Mutational analysis of a minibinder against a Coxiellaceae GTP cyclohydrolase

The binder covers a mostly helical surface on GTP cyclohydrolase from a Coxiellaceae bacterium. One target helix presents a tryptophan and small alanine side chains among charged and polar residues, and a neighbouring helical stretch adds a proline and glutamines. The binder is a 79-residue miniprotein that meets this surface with its first and third helices.

Target sequence: MHMFIIELTYTQPIDIVEQWLASHKAYLQEHFASGEFIASGPKIPRDGGIIVCIADQKSIQALIEEDPFYQQGIAEFRVREFKVSRHHDALKRLVDSDSSA

Starting binder: MRRYRKALIKSLQGAVRILIKTGSERAARDYYDRKAREHVREFARTPEATPEELRSLREFAAFNRELLEEAIERARARQ

This is the structural model for those sequences.
Amino acid sequence: MHMFIIELTYTQPIDIVEQWLASHKAYLQEHFASGEFIASGPKIPRDGGIIVCIADQKSIQALIEEDPFYQQGIAEFRVREFKVSRHHDALKRLVDSDSSA
Amino acid sequence: MRRYRKALIKSLQGAVRILIKTGSERAARDYYDRKAREHVREFARTPEATPEELRSLREFAAFNRELLEEAIERARARQ
């Protein structure tokens, strides 16, 4: 079972980011509804954001490319993959639905 | 159904682009409302369109419509 930390770092001024924020929120809502996204939010300080998601290696790039912030060149994306050895019980349904084990 | 959810996101992007380029709130709303209706109608004609799935897509279309209104409010605040 694998998870990804997706870090976005803005490459445009915050005014430009806020113009496209509506589209980004719609993208986030779609993937929260699907269960692919676990959490997201702005970094502190707000020079970008973080998305925590359940995906596999072959799908992570496609998920990133669906983000309007990627499509409009508003942020650079950095991805960190990790194998889930342990998780909180509250996540069990999301982890089990994606796992073959 | 994922195709149609992506089309709704693209429709919102297009509406935002119109708002930025022209400043016209009405043109942005009209564009989104027309595109969203088209995508929902196209989905409704597919074999996948159960009442539950159609309701889900309509709810997503409405959620995106609210996001368009937020974008309009932000644009007003910058004036």
């Amino acid at each position: 079972m694998h998870m990804f930390i997706i870090e976005l770092t803005y490459t445009q001024p915050i005014d430009i980011v806020e113009q496209w924020l509506a589209s980004h929120k719609a993208y986030l809502q779609e993937h929260f509804a699907s269960g692919e996204f676990i959490a997201s939010g702005p970094k502190i300080p707000r020079d970008g954001g973080i998305i925590v998601c359940i995906a596999d290696q072959k799908s992570i790039q496609a998920l990133i490319e669906e983000d309007p912030f990627y499509q409009q060149g508003i942020a650079e994306f950095r991805v960190r993959e990790f194998k889930v050895s342990r998780h909180h019980d509250a996540l069990k349904r999301l982890v089990d639905s994606d796992s073959s084990a | 159904m994922r195709r149609y959810r992506k089309a709704l996101i693209k429709s919102l992007q297009g509406a935002v682009r119109i708002l930025i380029k022209t400043g016209s709130e009405r043109a942005a709303r009209d564009y989104y409302d027309r595109k969203a209706r088209e995508h929902v109608r196209e989905f409704a004609r597919t074999p996948e369109a159960t009442p539950e799935e159609l309701r889900s897509l309509r709810e997503f279309a409405a959620f995106n419509r609210e996001l368009l209104e937020e974008a309009i409010e932000r644009a007003r605040a910058r004036q």

All structures and outcomes here are predictions from a structural model, plausible but untested by experiment. Every mutation is in the binder, and target residues are labelled as such. Each mutant is made from, and compared with, the baseline, meaning the best design so far.

1. The mutant has leucine in place of Arg2, alanine in place of Ile9 and methionine in place of Ile20, all in helix 1. In the baseline, Arg2 forms a salt bridge with target Glu36, Ile9 rests on target Ala26 and Glu30, and Ile20 lies against target Gln19 and Trp20. The mutant is predicted to behave as a poorer binder and is dropped. It has no reliable placement on the target. Lost charge pairing and reduced packing are both plausible causes, but the mutations cannot be separated.

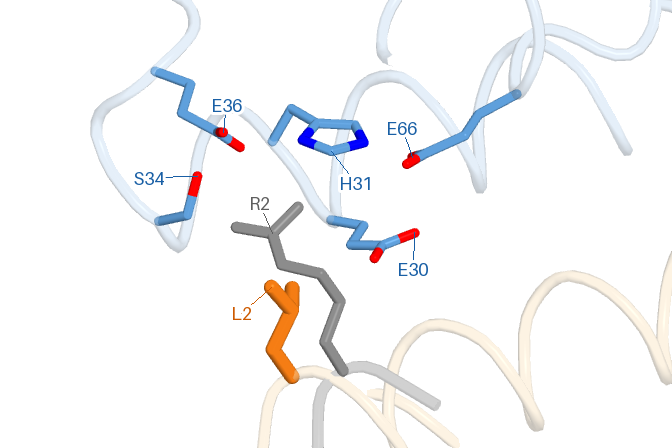
Leucine in place of Arg2 near target Glu30, His31 and Glu36, with the old side chain gray, the new one orange and target residues blue. Throughout, dashed lines are the polar contacts of just the one model drawn; the description keeps to bonds found in a majority of the models.

2. Glutamate goes in place of Asn64, a helix 3 residue that only grazes target Ala26. The predicted change in binding is a decrease, and the baseline stands. The bound arrangement becomes uncertain. A carboxylate may be costly beside a small nonpolar residue that offers it no partner.

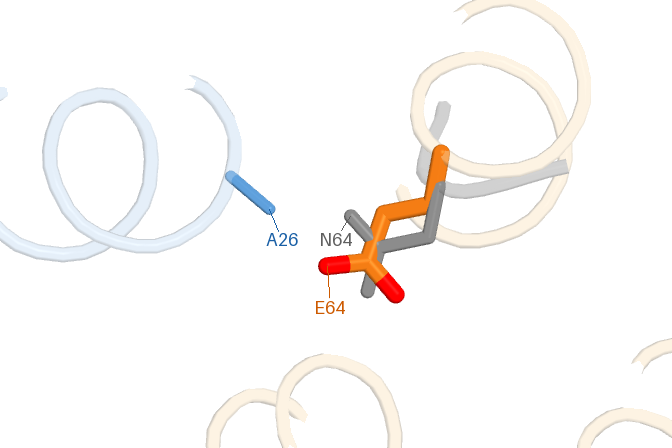
Glutamate in place of Asn64, with target Ala26.

3. This mutant carries glutamine in place of Arg2, the partner of target Glu36, and histidine in place of Ile9, which covers target Ala26 and Glu30. With both present, the binder is expected to hold the target more loosely, so neither is kept. No dependable pose emerges. Glutamine lacks arginine's charge and histidine is a polar substitute for an aliphatic side chain, so either could contribute.

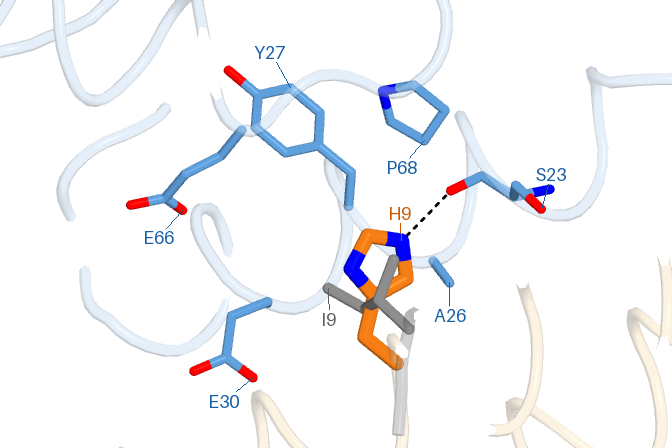
Histidine in place of Ile9, with target Ala26, Tyr27 and Glu30 among the residues drawn.

4. Asparagine goes in place of Val16, which sits in helix 1 against target Trp20. Predicted binding goes up, and this mutant becomes the baseline. Asn16 keeps the tryptophan contact and adds a hydrogen bond to the backbone of target Gln19, although binder Leu12 loses touch with target Ala22. The position seems to reward a side chain that can hydrogen bond as well as pack.

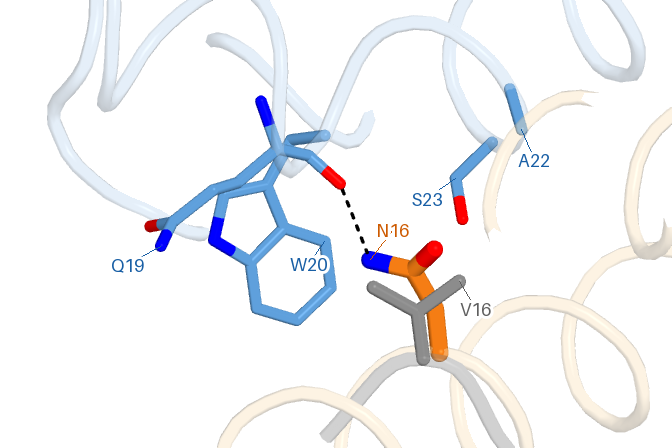
Asparagine in place of Val16, with target Gln19, Trp20, Ala22 and Ser23.

5. Near the end of helix 3, leucine goes in place of Arg78, which lies against target Asp15 and hydrogen bonds to its backbone. Relative to the baseline, the modelled interaction is weaker, and Arg78 stays. Leu78 hardly reaches target Asp15. A shorter side chain with no polar group is probably a poor match for this acidic edge of the site.

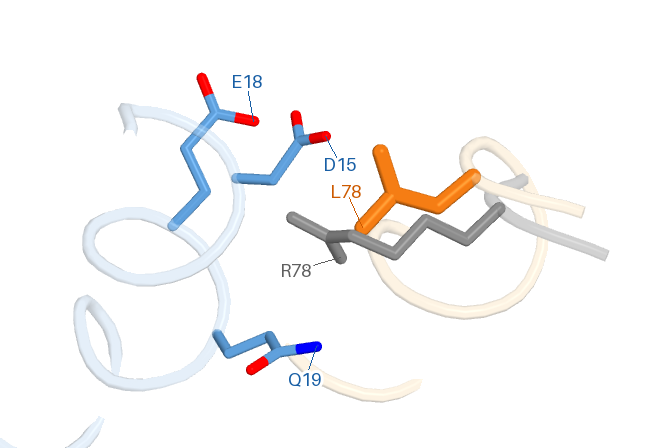
Leucine in place of Arg78, with target Asp15, Glu18 and Gln19.

6. The mutations are isoleucine in place of Gln13, phenylalanine in place of Asn16 and glycine in place of Phe60. Gln13 contacts target Trp20 and Pro68 and hydrogen bonds to target Gln71, Asn16 engages target Gln19 and Trp20, and Phe60 in helix 3 covers target Gln29 and Glu30. Introduced together, they are a large setback for predicted binding and are discarded. The complex cannot be modelled with confidence. The mutant removes hydrogen-bonding groups, strips away an aromatic contact and puts flexible glycine into a helix, any of which could hurt.

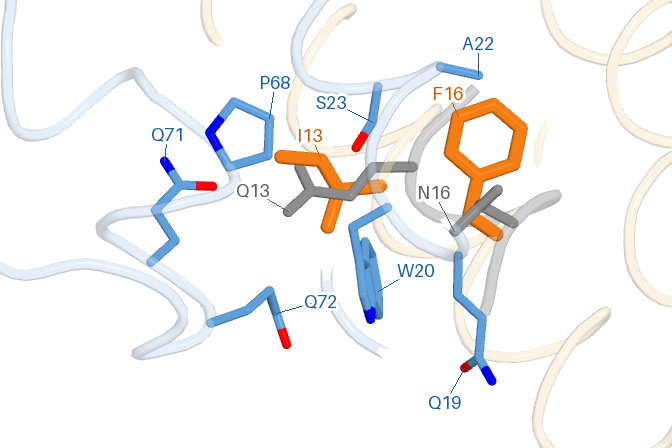
Isoleucine in place of Gln13 and phenylalanine in place of Asn16, near target Gln19, Trp20, Pro68 and Gln71.

7. Methionine goes in place of Gln13, the helix 1 residue that touches target Trp20 and Pro68 and hydrogen bonds to target Gln71. The mutant is predicted to behave as an improved binder and becomes the baseline. Met13 gives up the hydrogen bond but packs against target Trp20, Pro68 and now Gln72. A flexible nonpolar chain likely suits the tryptophan and proline rings better than an amide does.

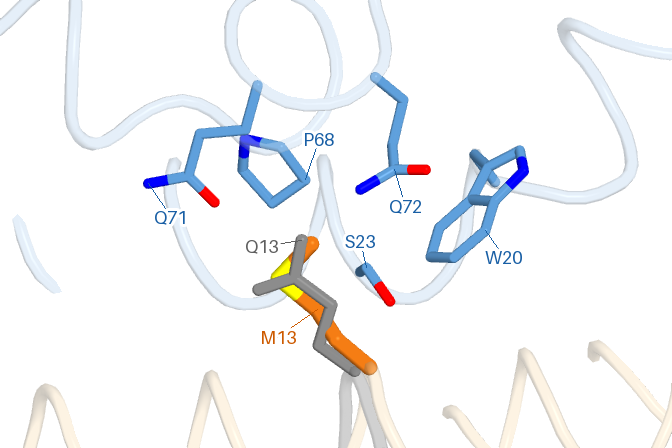
Methionine in place of Gln13, near target Trp20, Pro68, Gln71 and Gln72.

8. The mutant has valine in place of Ile9 and arginine in place of Asn64. Both old residues face target Ala26, Ile9 closely and Asn64 only marginally. The computed change in binding is a large decrease, and the baseline is retained. There is no trustworthy pose to inspect. Valine may leave a gap over the alanine, or arginine may bring too much bulk and charge beside it.

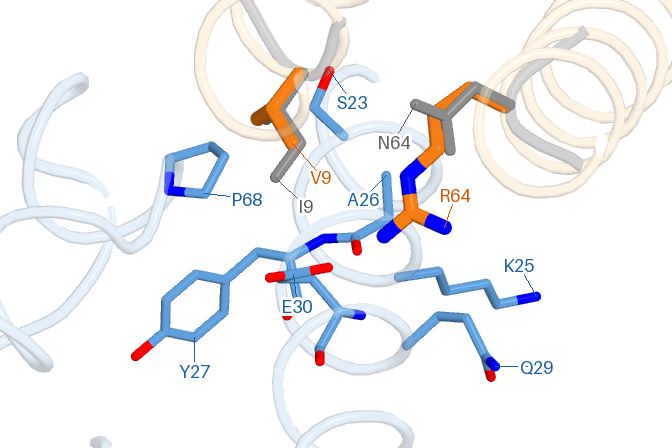
Valine in place of Ile9 and arginine in place of Asn64, laid onto the earlier design's pose near target Ala26, Gln29 and Glu30.

9. Tyrosine goes in place of Phe63, whose ring extends from helix 3 to lie on target Gln29. With this mutation, the binder is expected to bind as before, and the baseline keeps Phe63. Tyr63 makes the same contact, which suggests that the ring does the work and the hydroxyl adds little.

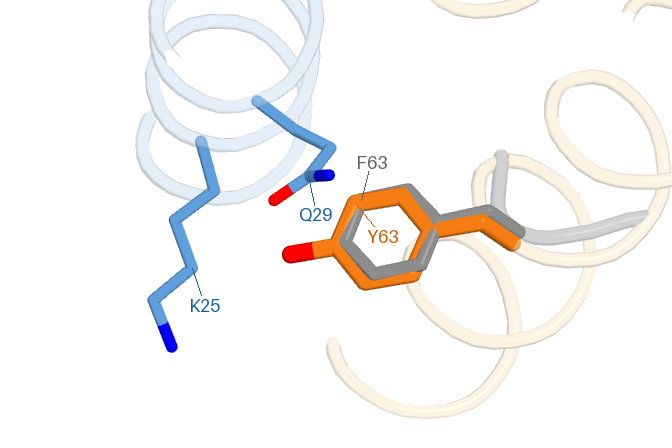
Tyrosine in place of Phe63, with target Lys25 and Gln29.

10. In helix 1, glutamine goes in place of Arg5, which both lies along target Glu30 and forms a salt bridge with it. Predicted binding goes down sharply, so Arg5 stays. Gln5 still touches the glutamate, but the salt bridge is gone. The likely problem is that glutamine gives up the charge without offering a broad packing surface in exchange.

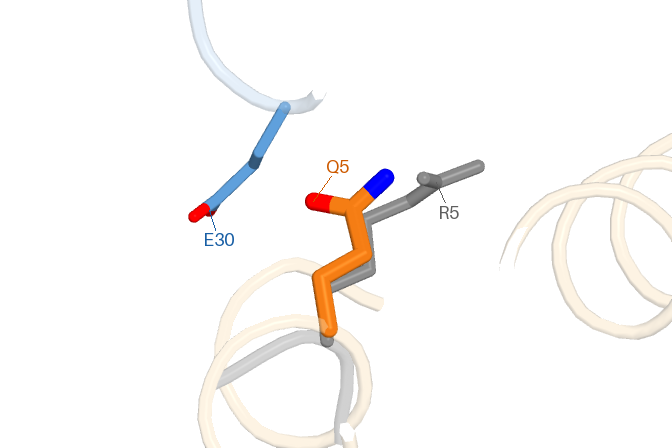
Glutamine in place of Arg5, with target Glu30.

11. This mutant combines tyrosine in place of Arg5, the partner of target Glu30, with phenylalanine in place of Met13, which sits against target Trp20, Pro68 and Gln72. Relative to the baseline, the modelled interaction is far weaker, and the pair is dropped. Both rings keep the packing partners of the residues they replace. The salt bridge from position 5 disappears, while binder Arg2 picks up target Glu30 and binder Asn16 hydrogen bonds to target Ser23. These gains apparently fail to offset the lost charge, the stiffer side chain at position 13, or both.

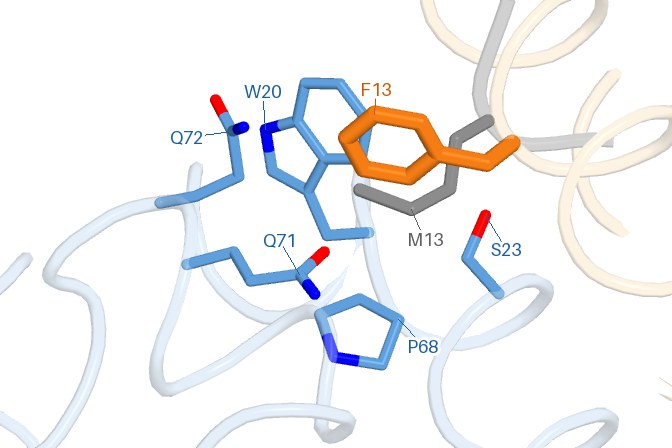
Phenylalanine in place of Met13, near target Trp20, Ser23, Pro68 and Gln72.

12. Helix 3 receives tyrosine in place of Phe63, which rests on target Gln29, and valine in place of Asn64, which just brushes target Ala26. Introduced into this binder, the pair improves predicted binding, and both mutations join the baseline. Their contacts are essentially unchanged, and binder Leu67 loses target Ala22, so the contacts do not explain the gain. Because Tyr63 alone is neutral in mutant 9, the benefit probably comes from Val64 or from the combination. A small nonpolar residue may sit more comfortably near the target alanine.

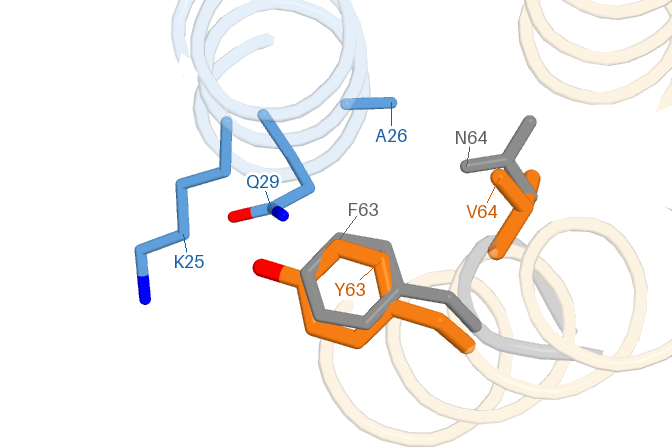
Tyrosine in place of Phe63 and valine in place of Asn64, with target Lys25, Ala26 and Gln29.

13. The mutations are glutamate in place of Asn16, leucine in place of Arg29 and alanine in place of Glu42. Asn16 hydrogen bonds to the backbone of target Gln19, while the other two lie in helix 2 and make no consistent target contact. The mutant is predicted to behave as a better binder, and all three are carried forward. Glu16 packs against target Trp20 and Ser23, with modelled hydrogen bonds to that serine and to the backbone of target Ala22 and Ser23. Elsewhere, binder Arg2 gains a hydrogen bond to target His31, binder Arg74 gains one to the backbone of target Glu18, and binder Leu67 regains target Ala22. The polar network around Glu16 is an attractive explanation, though the helix 2 mutations may help through the binder's own fold.

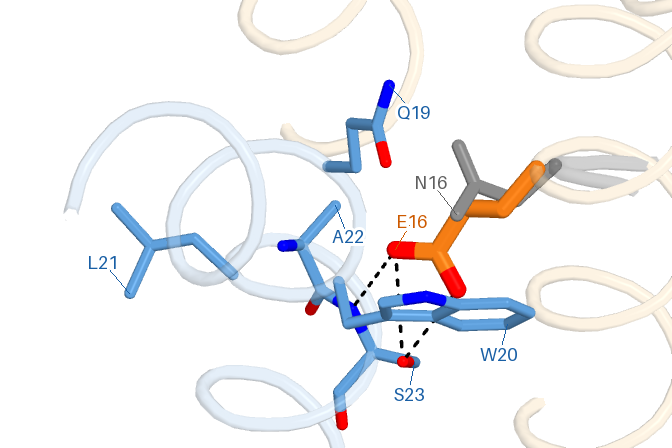
Glutamate in place of Asn16, with target residues Gln19 through Ser23.

14. Histidine goes in place of Arg78, which in this baseline forms a salt bridge with target Glu18. There is essentially no computed change in binding, and Arg78 remains. His78 hydrogen bonds to the same glutamate. Set beside the leucine of mutant 5, this suggests that a polar contact is enough here, even without a salt bridge.

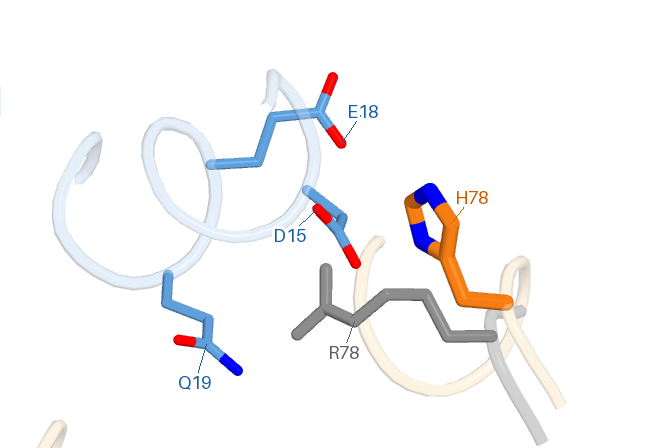
Histidine in place of Arg78, with target Asp15, Glu18 and Gln19.

15. Asparagine goes in place of Arg74 in helix 3. The arginine lies against target Glu18 and Leu21 and hydrogen bonds to that glutamate's backbone, but it also sits near the positive charge of target Lys25. With the mutation made, the binder is predicted to hold the target about as tightly as before, and the baseline is unchanged. Asn74 has no persistent contact with the target. Relief of charge repulsion may balance the lost interactions.

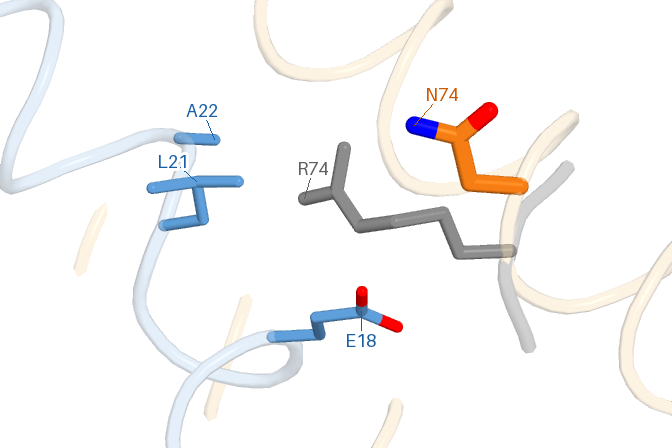
Asparagine in place of Arg74, with target Glu18, Leu21 and Ala22.

16. In helix 1, asparagine goes in place of Arg17, which leans on target Trp20. Predicted binding stays put, and the mutation is not kept. Asn17 scarcely reaches the tryptophan. The arginine's contact appears dispensable, perhaps because binder Met13, Glu16 and Ile20 already surround that residue.

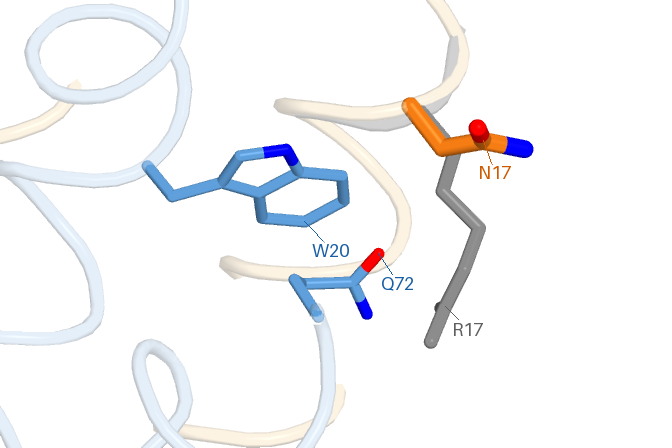
Asparagine in place of Arg17, with target Trp20 and Gln72.

17. The sole mutation is phenylalanine in place of Met13, which nestles against target Trp20, Pro68 and Gln72. Relative to the baseline, the computed interaction is weaker, so Met13 stays. Phe13 keeps those partners and also reaches target Ser23, and binder Glu16 adds packing with target Ala22. The contacts alone therefore do not explain the loss. A rigid ring may fit this spot less well than methionine, which can bend to follow the surface.

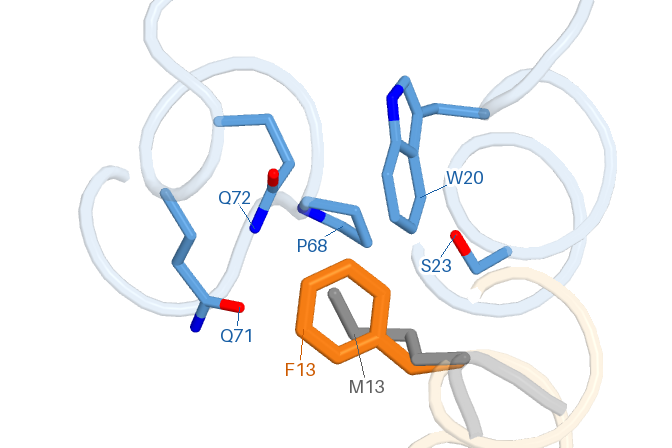
Phenylalanine in place of Met13, with target Trp20, Ser23, Pro68, Gln71 and Gln72.

18. The mutant has tryptophan in place of Arg5 and tyrosine in place of Lys6, helix 1 neighbours that form salt bridges with target Glu30 and Glu66 respectively. Introduced together, they are neutral for predicted binding, and the baseline stands. Trp5 spreads over target Glu30 and Ala33, while Tyr6 lies on target Glu66 and hydrogen bonds to target Gln71. Binder Phe60 gains target Ala26, but binder Arg2 loses its links to target Glu30 and His31, and binder Arg74 no longer packs against target Glu18. The added aromatic surface and hydrogen bond may repay the lost charge pairs.

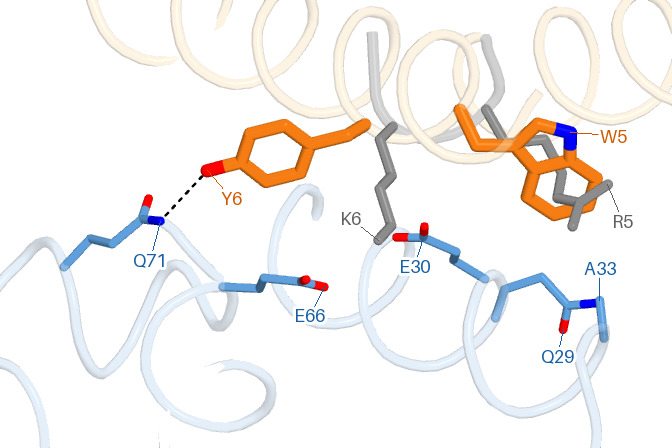
Tryptophan in place of Arg5 and tyrosine in place of Lys6, near target Glu30, Ala33, Glu66 and Gln71.

19. The mutations are phenylalanine in place of Arg5, arginine in place of Lys6 and tyrosine in place of Phe60. Arg5 pairs with target Glu30, Lys6 pairs with target Glu66, and Phe60 covers target Gln29 and Glu30. The mutant is predicted to behave as a binder equivalent to the baseline and is not taken forward. Phe5 rests on target Glu30, Arg6 preserves the salt bridge to target Glu66, and Tyr60 keeps its packing while hydrogen bonding to the backbone of target Ala26. Binder Ile9 gains target Tyr27, and binder Arg2 loses target His31. The gains plausibly compensate for the missing charge at position 5, though none is isolated.

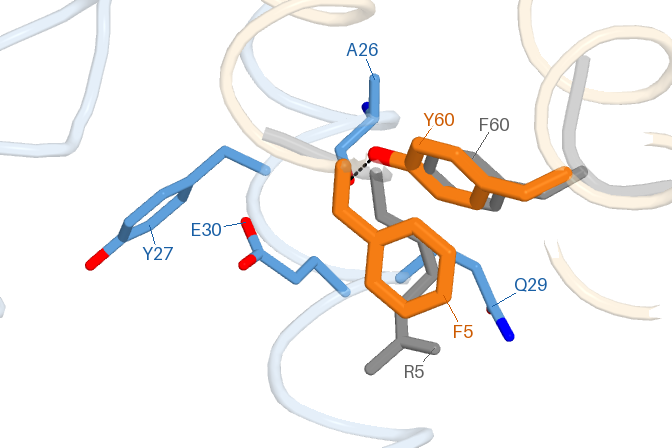
Phenylalanine in place of Arg5 and tyrosine in place of Phe60, with target Ala26, Tyr27, Gln29 and Glu30.

The best design is mutant 13, which has a confidently modelled interface and is predicted to bind far better than the starting binder. It differs from the start in carrying Met13, Glu16, Leu29, Ala42, Tyr63 and Val64.

Final binder: MRRYRKALIKSLMGAERILIKTGSERAALDYYDRKAREHVRAFARTPEATPEELRSLREFAAYVRELLEEAIERARARQ

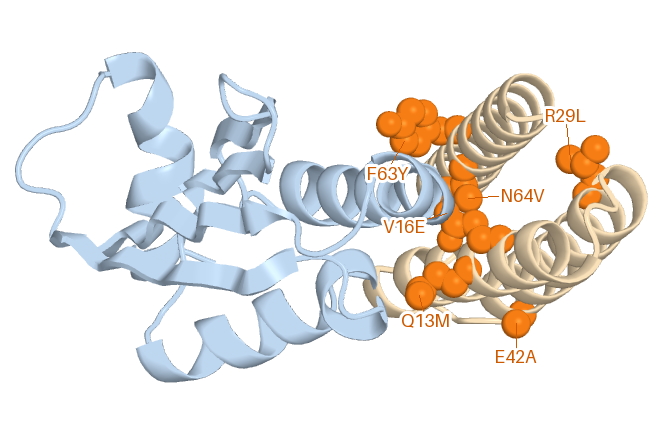
The whole final complex, with the target pale blue, the binder pale orange and the side chains that differ from the start as orange spheres.

The predictions favor a binder that packs around target Trp20 and Ala26 and meets the surrounding acidic residues with basic or polar side chains. In helix 1, position 13 does best with flexible, nonpolar methionine against target Trp20 and Pro68. Position 16 favors a side chain that can also hydrogen bond to the target helix: asparagine helps on its own, and glutamate does so in company with two other mutations. Binder Ile9, Phe60 and Leu67, with an aromatic ring at position 63, cover the stretch from target Ala22 to Glu30, although their separate contributions are not established. Small, nonpolar valine appears to suit position 64.

Around the edge, the predictions favor keeping binder Arg5 on target Glu30, since aromatic replacements break even only alongside other mutations that add contacts. Binder Arg2, Lys6 and Glu70 also pair with opposite charges on the target, and position 78 favors a polar side chain near target Asp15 and Glu18. Binder Arg17 and Arg74 each tolerate asparagine. The single mutations to avoid are glutamine at position 5, phenylalanine at 13, glutamate at 64 and leucine at 78. Every combination that replaces Ile9, and the one that puts glycine at position 60, also lowers predicted binding, so that packing is best left intact.